# Side-chain swaps in a minibinder against a tRNA-binding domain

The starting design is a helical minibinder of 77 residues that lays its second helix and nearby loops against its target, the tRNA-binding domain of the phenylalanine–tRNA ligase beta subunit from *Prochlorococcus marinus*.

Target sequence: SKNVNGVVLGKVLSVLKHDGSDKLSICQVDIGTSKNLQIICGARNIKPNVYVYVATVGAKLNAVDLTIKRSEIRGVMSEGMICSLQELGLEDSSEGIEIIDEDLALKHELGTPVS

Starting design: MDVPGLTEEDVNAGYDEGAVEVLLVLLSFRVDPEEEEQYRKAIKSGEALREFYLVYRNAKNSEELLRKMREARKKYQ

A model of the two together, with the target as the first chain:
Amino acid sequence: SKNVNGVVLGKVLSVLKHDGSDKLSICQVDIGTSKNLQIICGARNIKPNVYVYVATVGAKLNAVDLTIKRSEIRGVMSEGMICSLQELGLEDSSEGIEIIDEDLALKHELGTPVS
Amino acid sequence: MDVPGLTEEDVNAGYDEGAVEVLLVLLSFRVDPEEEEQYRKAIKSGEALREFYLVYRNAKNSEELLRKMREARKKYQ
């Protein structure tokens, strides 16, 4: 897609509170590879066992003019971003990450590119 | 540009370290670690937090966002 590159289907496996911040969560995310990604997320609607759009390191989100990089937040590494509809260029604003309907998500393999 | 995880109400309630951290996560995708630390040092009051949040939320593109963020940072050095 012209608005995104490097965004894939993922499943949030676990969500833990970030020790140093009451608004940040440390998420383990399965994107269909041998190793899960650790991603820090500030969205209030994050929860385990949901399907999400994951921008991996190097992903380009043209709607918000971002290229995703590894980051470290208070000593914890983040290997991507869990996306909102605004970040995907699908809405002008959004209130959190996009949680994909389970029935729709199950039609695809984890790691399938979103375009 | 939206700041998922923060609302205007959150930043109007005064200084909140958690709110600063959410904003810094988003900035970490746009600036290097040295510049990120400069924002961490600048955002030490409720007034600063609100100003940086509004700059981020109101920016229409990355160039405008970074320019205005850097201007605001000079105010709070």

Binder Val25 rests on target Leu24 and Ile73, and binder Phe29 on target Leu66, Ile68 and Met81. Beside these nonpolar contacts, acidic binder residues pair with target Lys23, Arg44 and Arg74.

All structures here are computed, and the effect of each swap is judged from the modelled interface rather than measured. Every swap is made in the binder, on the running best, which is initially the starting design.

## 1. p.Arg30Lys and p.Val31Ala

Binder Arg30 lies against target Leu66 and hydrogen-bonds to the backbone of target Val64, while the backbone of binder Val31 bonds to target Lys69. What follows when they become lysine and alanine?

Predicted affinity falls steeply, and the binder has no reliable placement. Lysine may be a poor substitute for arginine's broad hydrogen-bonding group, but either swap could be responsible.

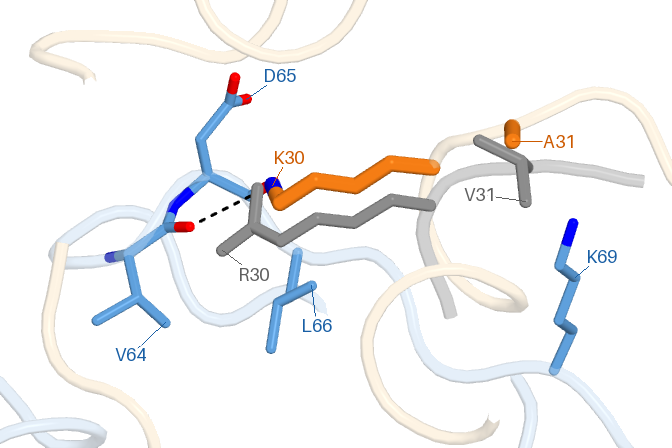
The swaps p.Arg30Lys and p.Val31Ala, with old side chains in gray, new ones in orange, and target Val64, Asp65, Leu66 and Lys69 in blue. These views use one predicted model apiece and draw its polar contacts as dashes; the discussion ignores those that don't recur across predictions.

## 2. p.Glu21Asp

Binder Glu21, in helix 2, touches target Ser21 and Leu24 and forms a salt bridge with target Arg74. Does shortening it by one carbon matter?

Computed binding goes up greatly, making this design the running best. Asp21 keeps those contacts and adds a hydrogen bond to target Ser21, while binder Ser28 gains one to target Ser71. In this sequence background, the shorter acid may let the helix settle more snugly.

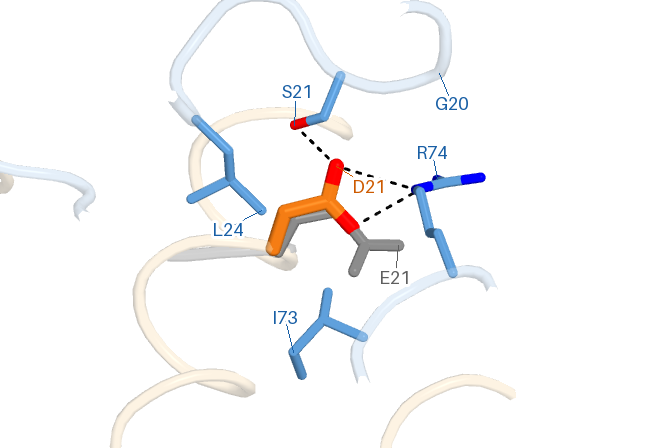
The swap p.Glu21Asp beside target Ser21, Leu24 and Arg74.

## 3. p.Glu17Gln

Binder Glu17, a helical turn earlier, also forms a salt bridge with target Arg74. Can neutral glutamine do the same job?

Predicted affinity falls. Gln17 still touches the arginine, but the salt bridge is gone, as are the hydrogen bonds from binder Ser28 to target Ser71 and from binder Arg30 to the backbone of target Asp65. Since the shape hardly changes, the charge is probably what counts.

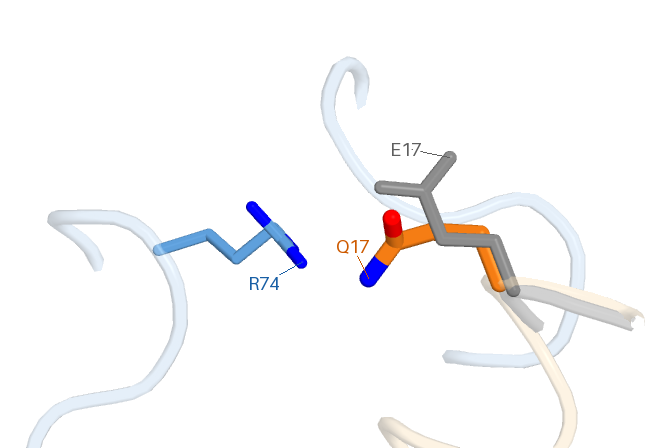
The swap p.Glu17Gln beside target Arg74.

## 4. p.Val22Pro

Binder Val22, within helix 2, leans on target Lys23. How does proline fare here?

Computed binding goes down sharply, and no dependable bound arrangement emerges. Proline lacks the backbone amide hydrogen that helices rely on, so it likely distorts the main binding helix.

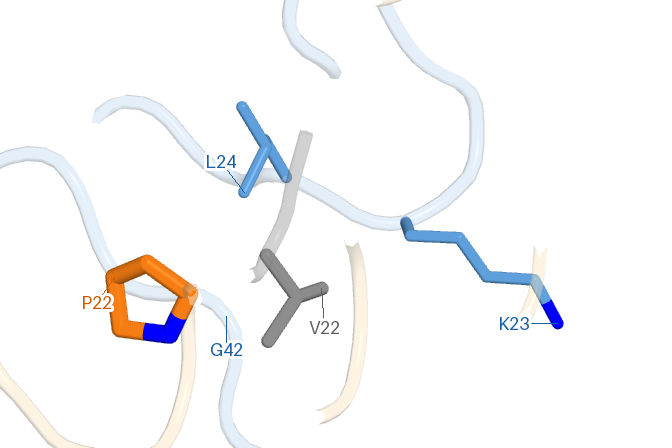
The swap p.Val22Pro near target Lys23, Leu24 and Gly42.

## 5. p.Asp2Leu

In the binder's opening loop, Asp2 touches target Gln86 and Ser93 and hydrogen-bonds to the backbone of target Ser94. What does leucine do in its place?

Predicted affinity falls a long way. Leu2 retains only the contact with target Gln86. Its side chain cannot accept a hydrogen bond, which plausibly leaves the loop untethered on this polar patch.

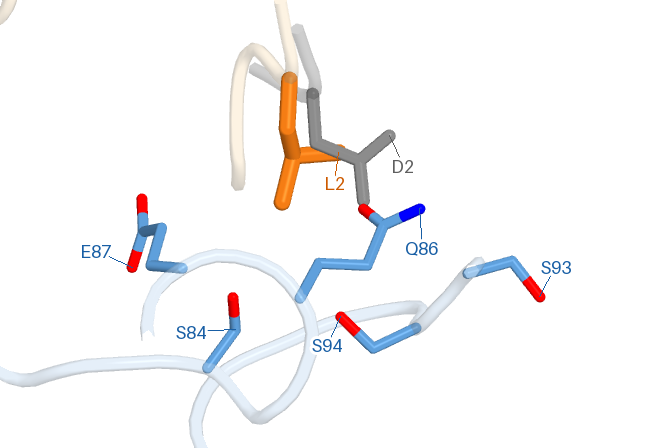
The swap p.Asp2Leu near target Gln86, Ser93 and Ser94.

## 6. p.Phe29Lys

Binder Phe29, late in helix 2, nestles among target Leu66, Ile68, Lys69 and Met81. What if it becomes lysine?

There is a large fall in predicted affinity. Of those partners, Lys29 keeps target Leu66 and Met81. Binder Ser28 loses its bond to target Ser71, though the backbone of binder Gly5 gains one to target Arg44. A positive charge is probably costly in a mostly nonpolar site next to target Lys69.

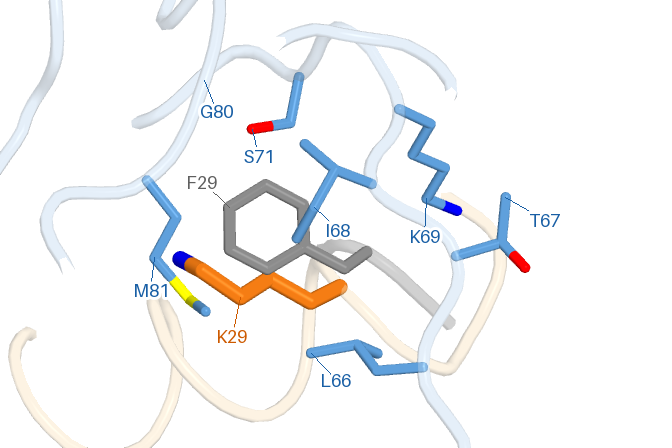
The swap p.Phe29Lys among target Leu66, Ile68, Lys69 and Met81.

## 7. p.Phe29Gln and p.Glu36Leu

Binder Phe29 occupies that same site, while binder Glu36, in helix 3, only grazes target Glu72 and Ile73. How do glutamine and leucine compare?

Computed binding is about unchanged, so neither swap is kept. Gln29 touches target Leu66 and Ile68 and hydrogen-bonds to the backbone of target Lys69, while Leu36 skims target Ile73. Binder Arg30 and Ser62 lose hydrogen bonds to target Asp65. Glutamine's new bond may offset the missing ring, although Leu36 could also contribute.

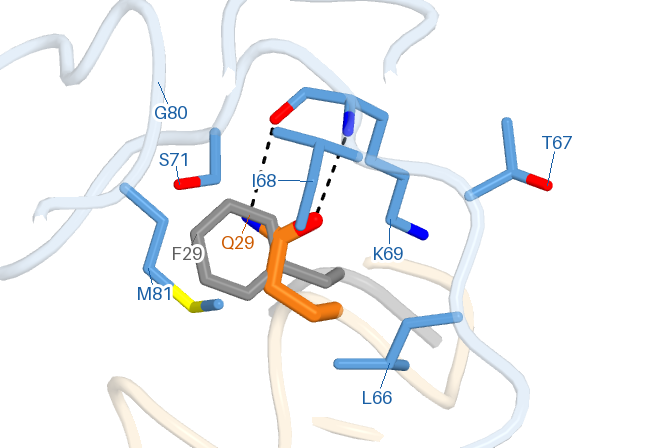
The swap p.Phe29Gln among target Leu66, Ile68, Lys69 and Met81.

## 8. p.Glu17Trp

Binder Glu17 both lies against target Arg74 and pairs with its charge. What happens with tryptophan?

Predicted affinity falls heavily, and the binder's position becomes uncertain. Aromatic rings can stack on arginine, but here the swap likely adds awkward bulk to the loss of charge.

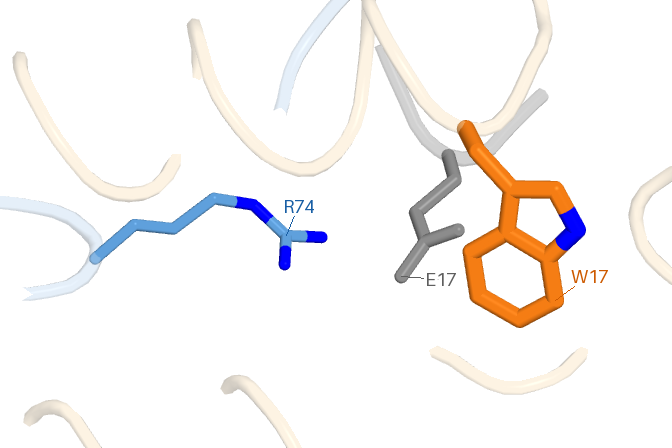
The swap p.Glu17Trp, overlaid on the earlier design's pose, beside target Arg74.

## 9. p.Ala19Leu and p.Glu36Ser

Binder Ala19, in helix 2, scarcely reaches target Lys23, and binder Glu36 only brushes target Glu72 and Ile73. What comes of leucine at the first and serine at the second?

Predicted affinity rises, and both swaps join the running best. Leu19 lies against target Lys23, binder Val22 shifts from that lysine to target Gly42, and Ser36 makes no lasting contact. Leucine covering the lysine's hydrocarbon stem is a plausible reason, but neither swap is tested alone.

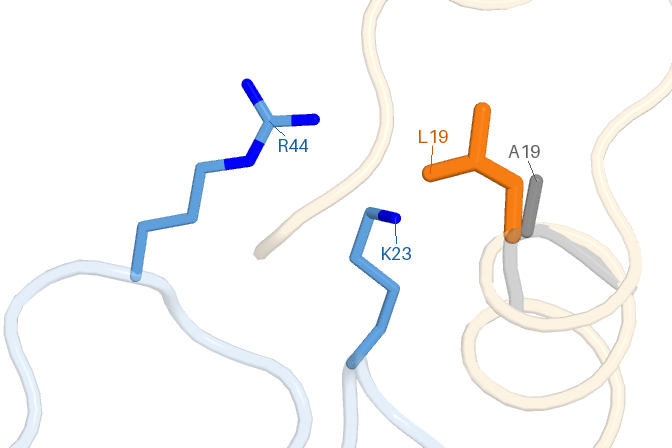
The swap p.Ala19Leu near target Lys23 and Arg44.

## 10. p.Phe29Trp and p.Asp32Val

Binder Phe29 contacts target Leu66, Ile68, Lys69 and Met81, and binder Asp32, in the following loop, just skims that lysine. What is the effect of tryptophan and valine?

Computed binding goes down by a wide margin, leaving no trustworthy pose. The larger ring may overfill the site, or valine may disturb the loop; the two cannot be separated.

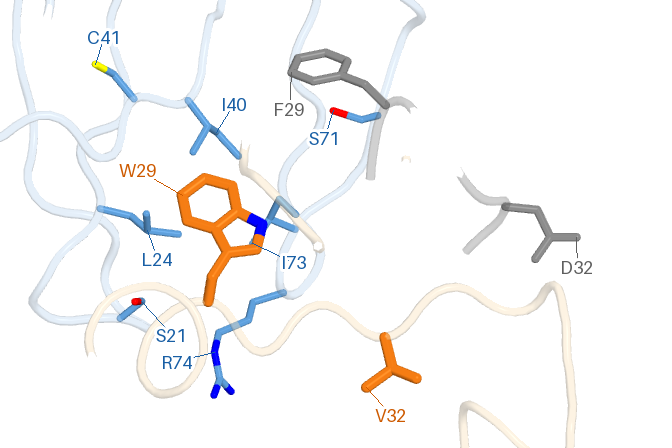
The swaps p.Phe29Trp and p.Asp32Val, overlaid on the earlier design's pose, with target Ser21, Leu24, Ile40, Ser71, Ile73 and Arg74.

## 11. p.Asp16Asn and p.Arg40Lys

Binder Asp16, in a loop, forms a salt bridge with target Lys23 but sits near the like charge of target Asp22. Binder Arg40, in helix 3, presses against target Arg74, also a like charge. How do asparagine and lysine fare?

Predicted affinity falls sharply, and the complex cannot be modelled with confidence. Losing the salt bridge may outweigh any relief from repulsion, though Lys40 could share the blame.

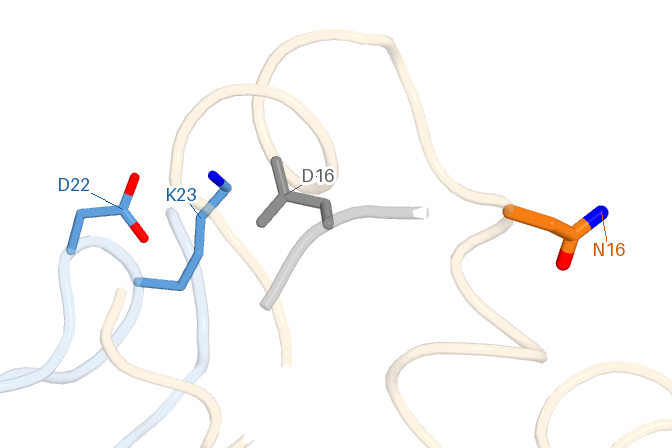
The swap p.Asp16Asn, overlaid on the earlier design's pose, near target Asp22 and Lys23.

## 12. p.Pro4Val

Binder Pro4, in the opening loop, rests on target Glu87 and Gly96. Does valine make a difference?

Computed binding holds roughly steady, and proline stays. Val4 touches target Ala43 and Gly96, while binder Val22 loses contact with target Gly42. One small nonpolar residue seems to serve about as well as the other.

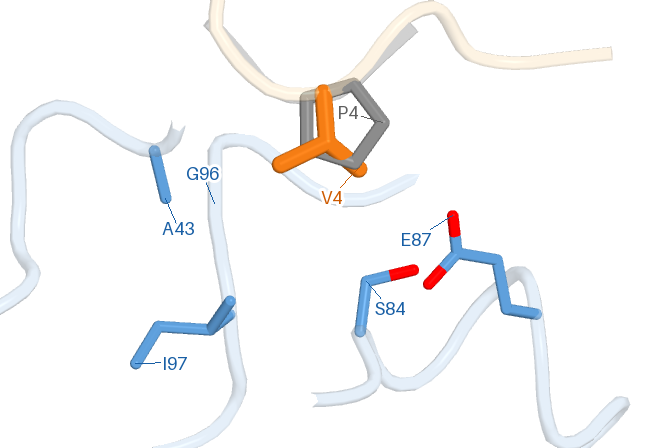
The swap p.Pro4Val near target Ala43, Glu87 and Gly96.

## 13. p.Asp21Phe

Binder Asp21 hydrogen-bonds to target Ser21, touches target Leu24 and pairs with target Arg74. What does phenylalanine bring?

Computed binding goes far down, with no convincing placement of the binder. The ring can supply neither the hydrogen bond nor the salt bridge, and is probably too large for the space.

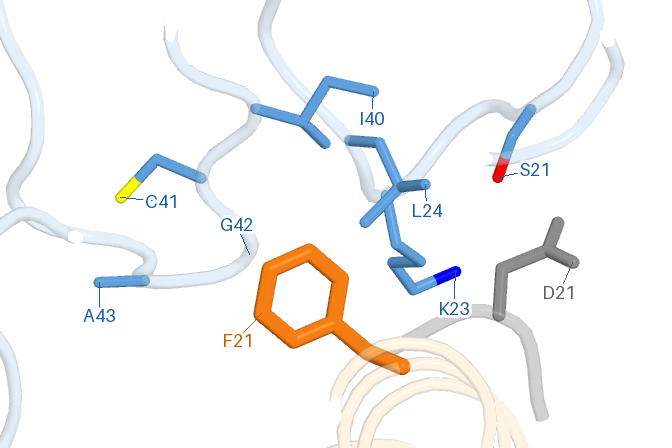
The swap p.Asp21Phe, overlaid on the earlier design's pose, near target Ser21, Lys23, Leu24 and Ile40.

## 14. p.Leu26Arg

Binder Leu26, in helix 2, makes only glancing contact with target Met81 and Glu87. What happens with arginine?

Predicted affinity rises, and this design becomes the running best. Arg26 lies along target Met81, hydrogen-bonds to the backbone of target Ile82 and forms a salt bridge with target Glu87. Its long stem and charged tip appear to suit a nonpolar surface with polar partners beyond it.

Elsewhere, binder Asp2 trades contact with target Ser93 for target Glu87 and gains hydrogen bonds to target Ser84 and Ser94. Binder Val25 leaves target Ile73, and binder Ser28 loses its backbone bond to target Lys69.

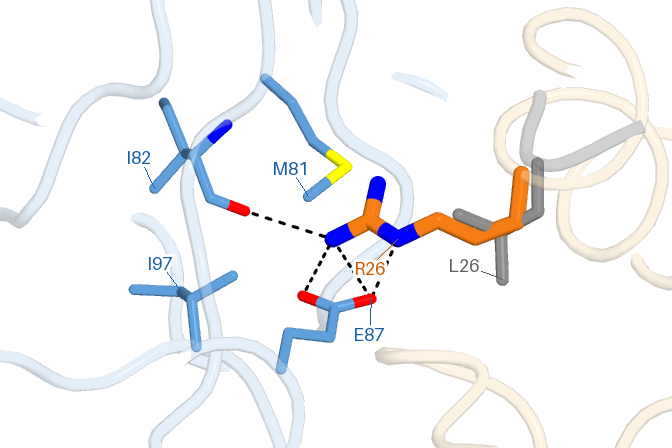
The swap p.Leu26Arg near target Met81, Ile82 and Glu87.

## 15. p.Asn61Asp and p.Glu63Leu

Target Asp65 is touched by binder Asn61, in a loop, and faintly by binder Glu63, in helix 5. What if these binder residues become aspartate and leucine?

Predicted affinity stays about level, and the running best stands. Asp61 keeps the contact despite the like charge, and Leu63 remains marginal. Water may screen the repulsion, or removing one acid may offset adding another.

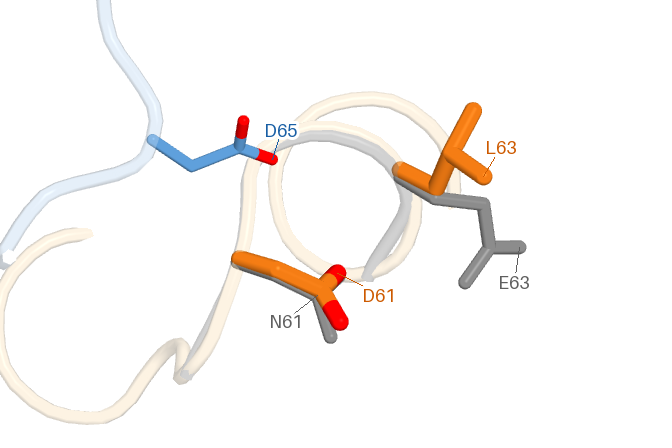
The swaps p.Asn61Asp and p.Glu63Leu near target Asp65.

## 16. p.Asp21Glu

Binder Asp21 still engages target Ser21, Leu24 and Arg74. What does restoring glutamate do now?

Computed binding hardly moves, so aspartate is retained. Glu21 keeps the packing and salt bridge but lacks the hydrogen bond to target Ser21. The contacts do not explain the contrast with design 2; the swaps adopted since may make the acid's length less important.

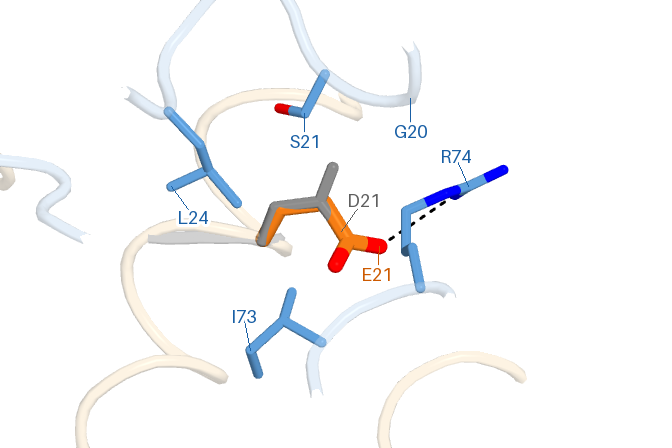
The swap p.Asp21Glu beside target Ser21, Leu24 and Arg74.

## 17. p.Arg40Ala

Binder Arg40 sits against target Arg74, positive beside positive. What follows from trimming it to alanine?

Predicted affinity is much the same, and the swap is not kept. Ala40 hardly reaches target Arg74, and binder Val25 regains target Ile73. The repulsion may be mild, or its removal may be balanced by lost packing.

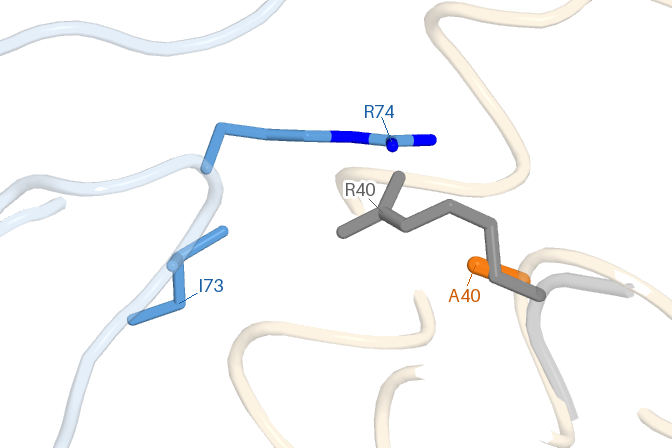
The swap p.Arg40Ala near target Ile73 and Arg74.

## 18. p.Glu63Gln

Binder Glu63 lies just within reach of target Asp65. Does neutralizing it with glutamine matter?

Computed binding shows no real change, and glutamate stays. Gln63 is similarly peripheral, probably too distant for charge here to count.

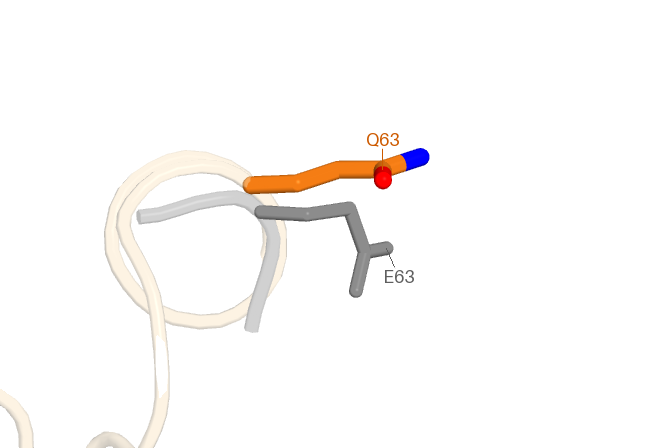
The swap p.Glu63Gln, with no target residue near enough to draw.

## 19. p.Asp16Glu and p.Val31Gly

Binder Asp16 pairs with target Lys23 near target Asp22, and binder Val31 bonds through its backbone to target Lys69. How do glutamate and glycine fare at these loop positions?

Predicted affinity falls. Both new residues preserve those interactions, so the local contacts do not explain it. Farther off, binder Asp2 loses its hydrogen bonds to target Ser84 and Ser94 and shifts from target Glu87 to Ser93. A longer acid or a floppier loop might alter how the binder sits.

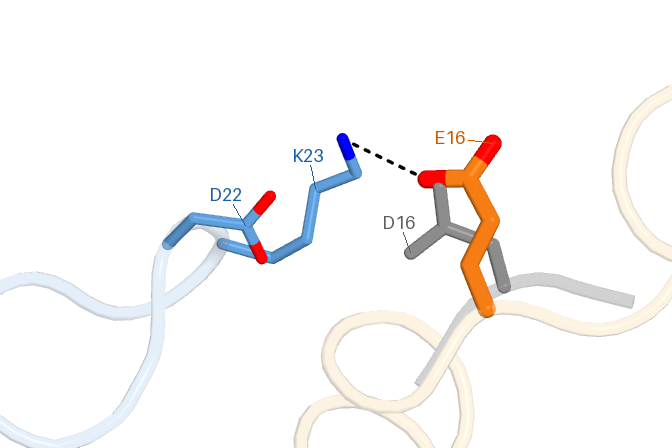
The swap p.Asp16Glu near target Asp22 and Lys23.

## The best design and what the target wants

Design 14 is the best overall, with predicted affinity far above the start. It carries p.Ala19Leu, p.Glu21Asp, p.Leu26Arg and p.Glu36Ser, and its interface is modelled with confidence.

Final design: MDVPGLTEEDVNAGYDEGLVDVLLVRLSFRVDPEESEQYRKAIKSGEALREFYLVYRNAKNSEELLRKMREARKKYQ

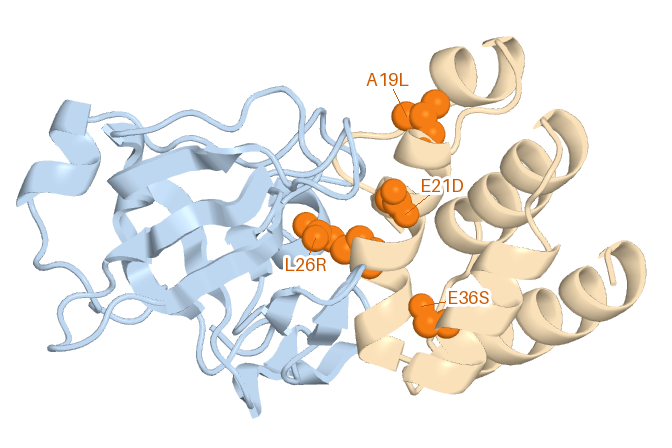
The whole final complex, with the target in pale blue, the binder in pale orange and side chains that differ from the start as orange spheres.

The predictions favor an intact helix 2 with acids at binder positions 17 and 21 facing target Arg74. At 21, aspartate matches or far exceeds glutamate, depending on the background. They also favor binder Arg26 reaching target Met81, Ile82 and Glu87, and binder Asp2 bonding to target Ser84 and Ser94. Binder position 29 appears to want an uncharged side chain against target Leu66 and Ile68: phenylalanine, or possibly glutamine.

Paired swaps give less certain support to binder Asp16 and Leu19 around target Lys23, and to binder Arg30 and Val31 along the target stretch from Val64 to Lys69. Binder positions 4, 40, 61 and 63 each accept a swap with little change in computed binding.

In the binder, the predictions argue against proline within helix 2, large aromatics at 17 or 21, loss of the acid at 2 or 17, and a positive charge, or perhaps extra bulk, at 29.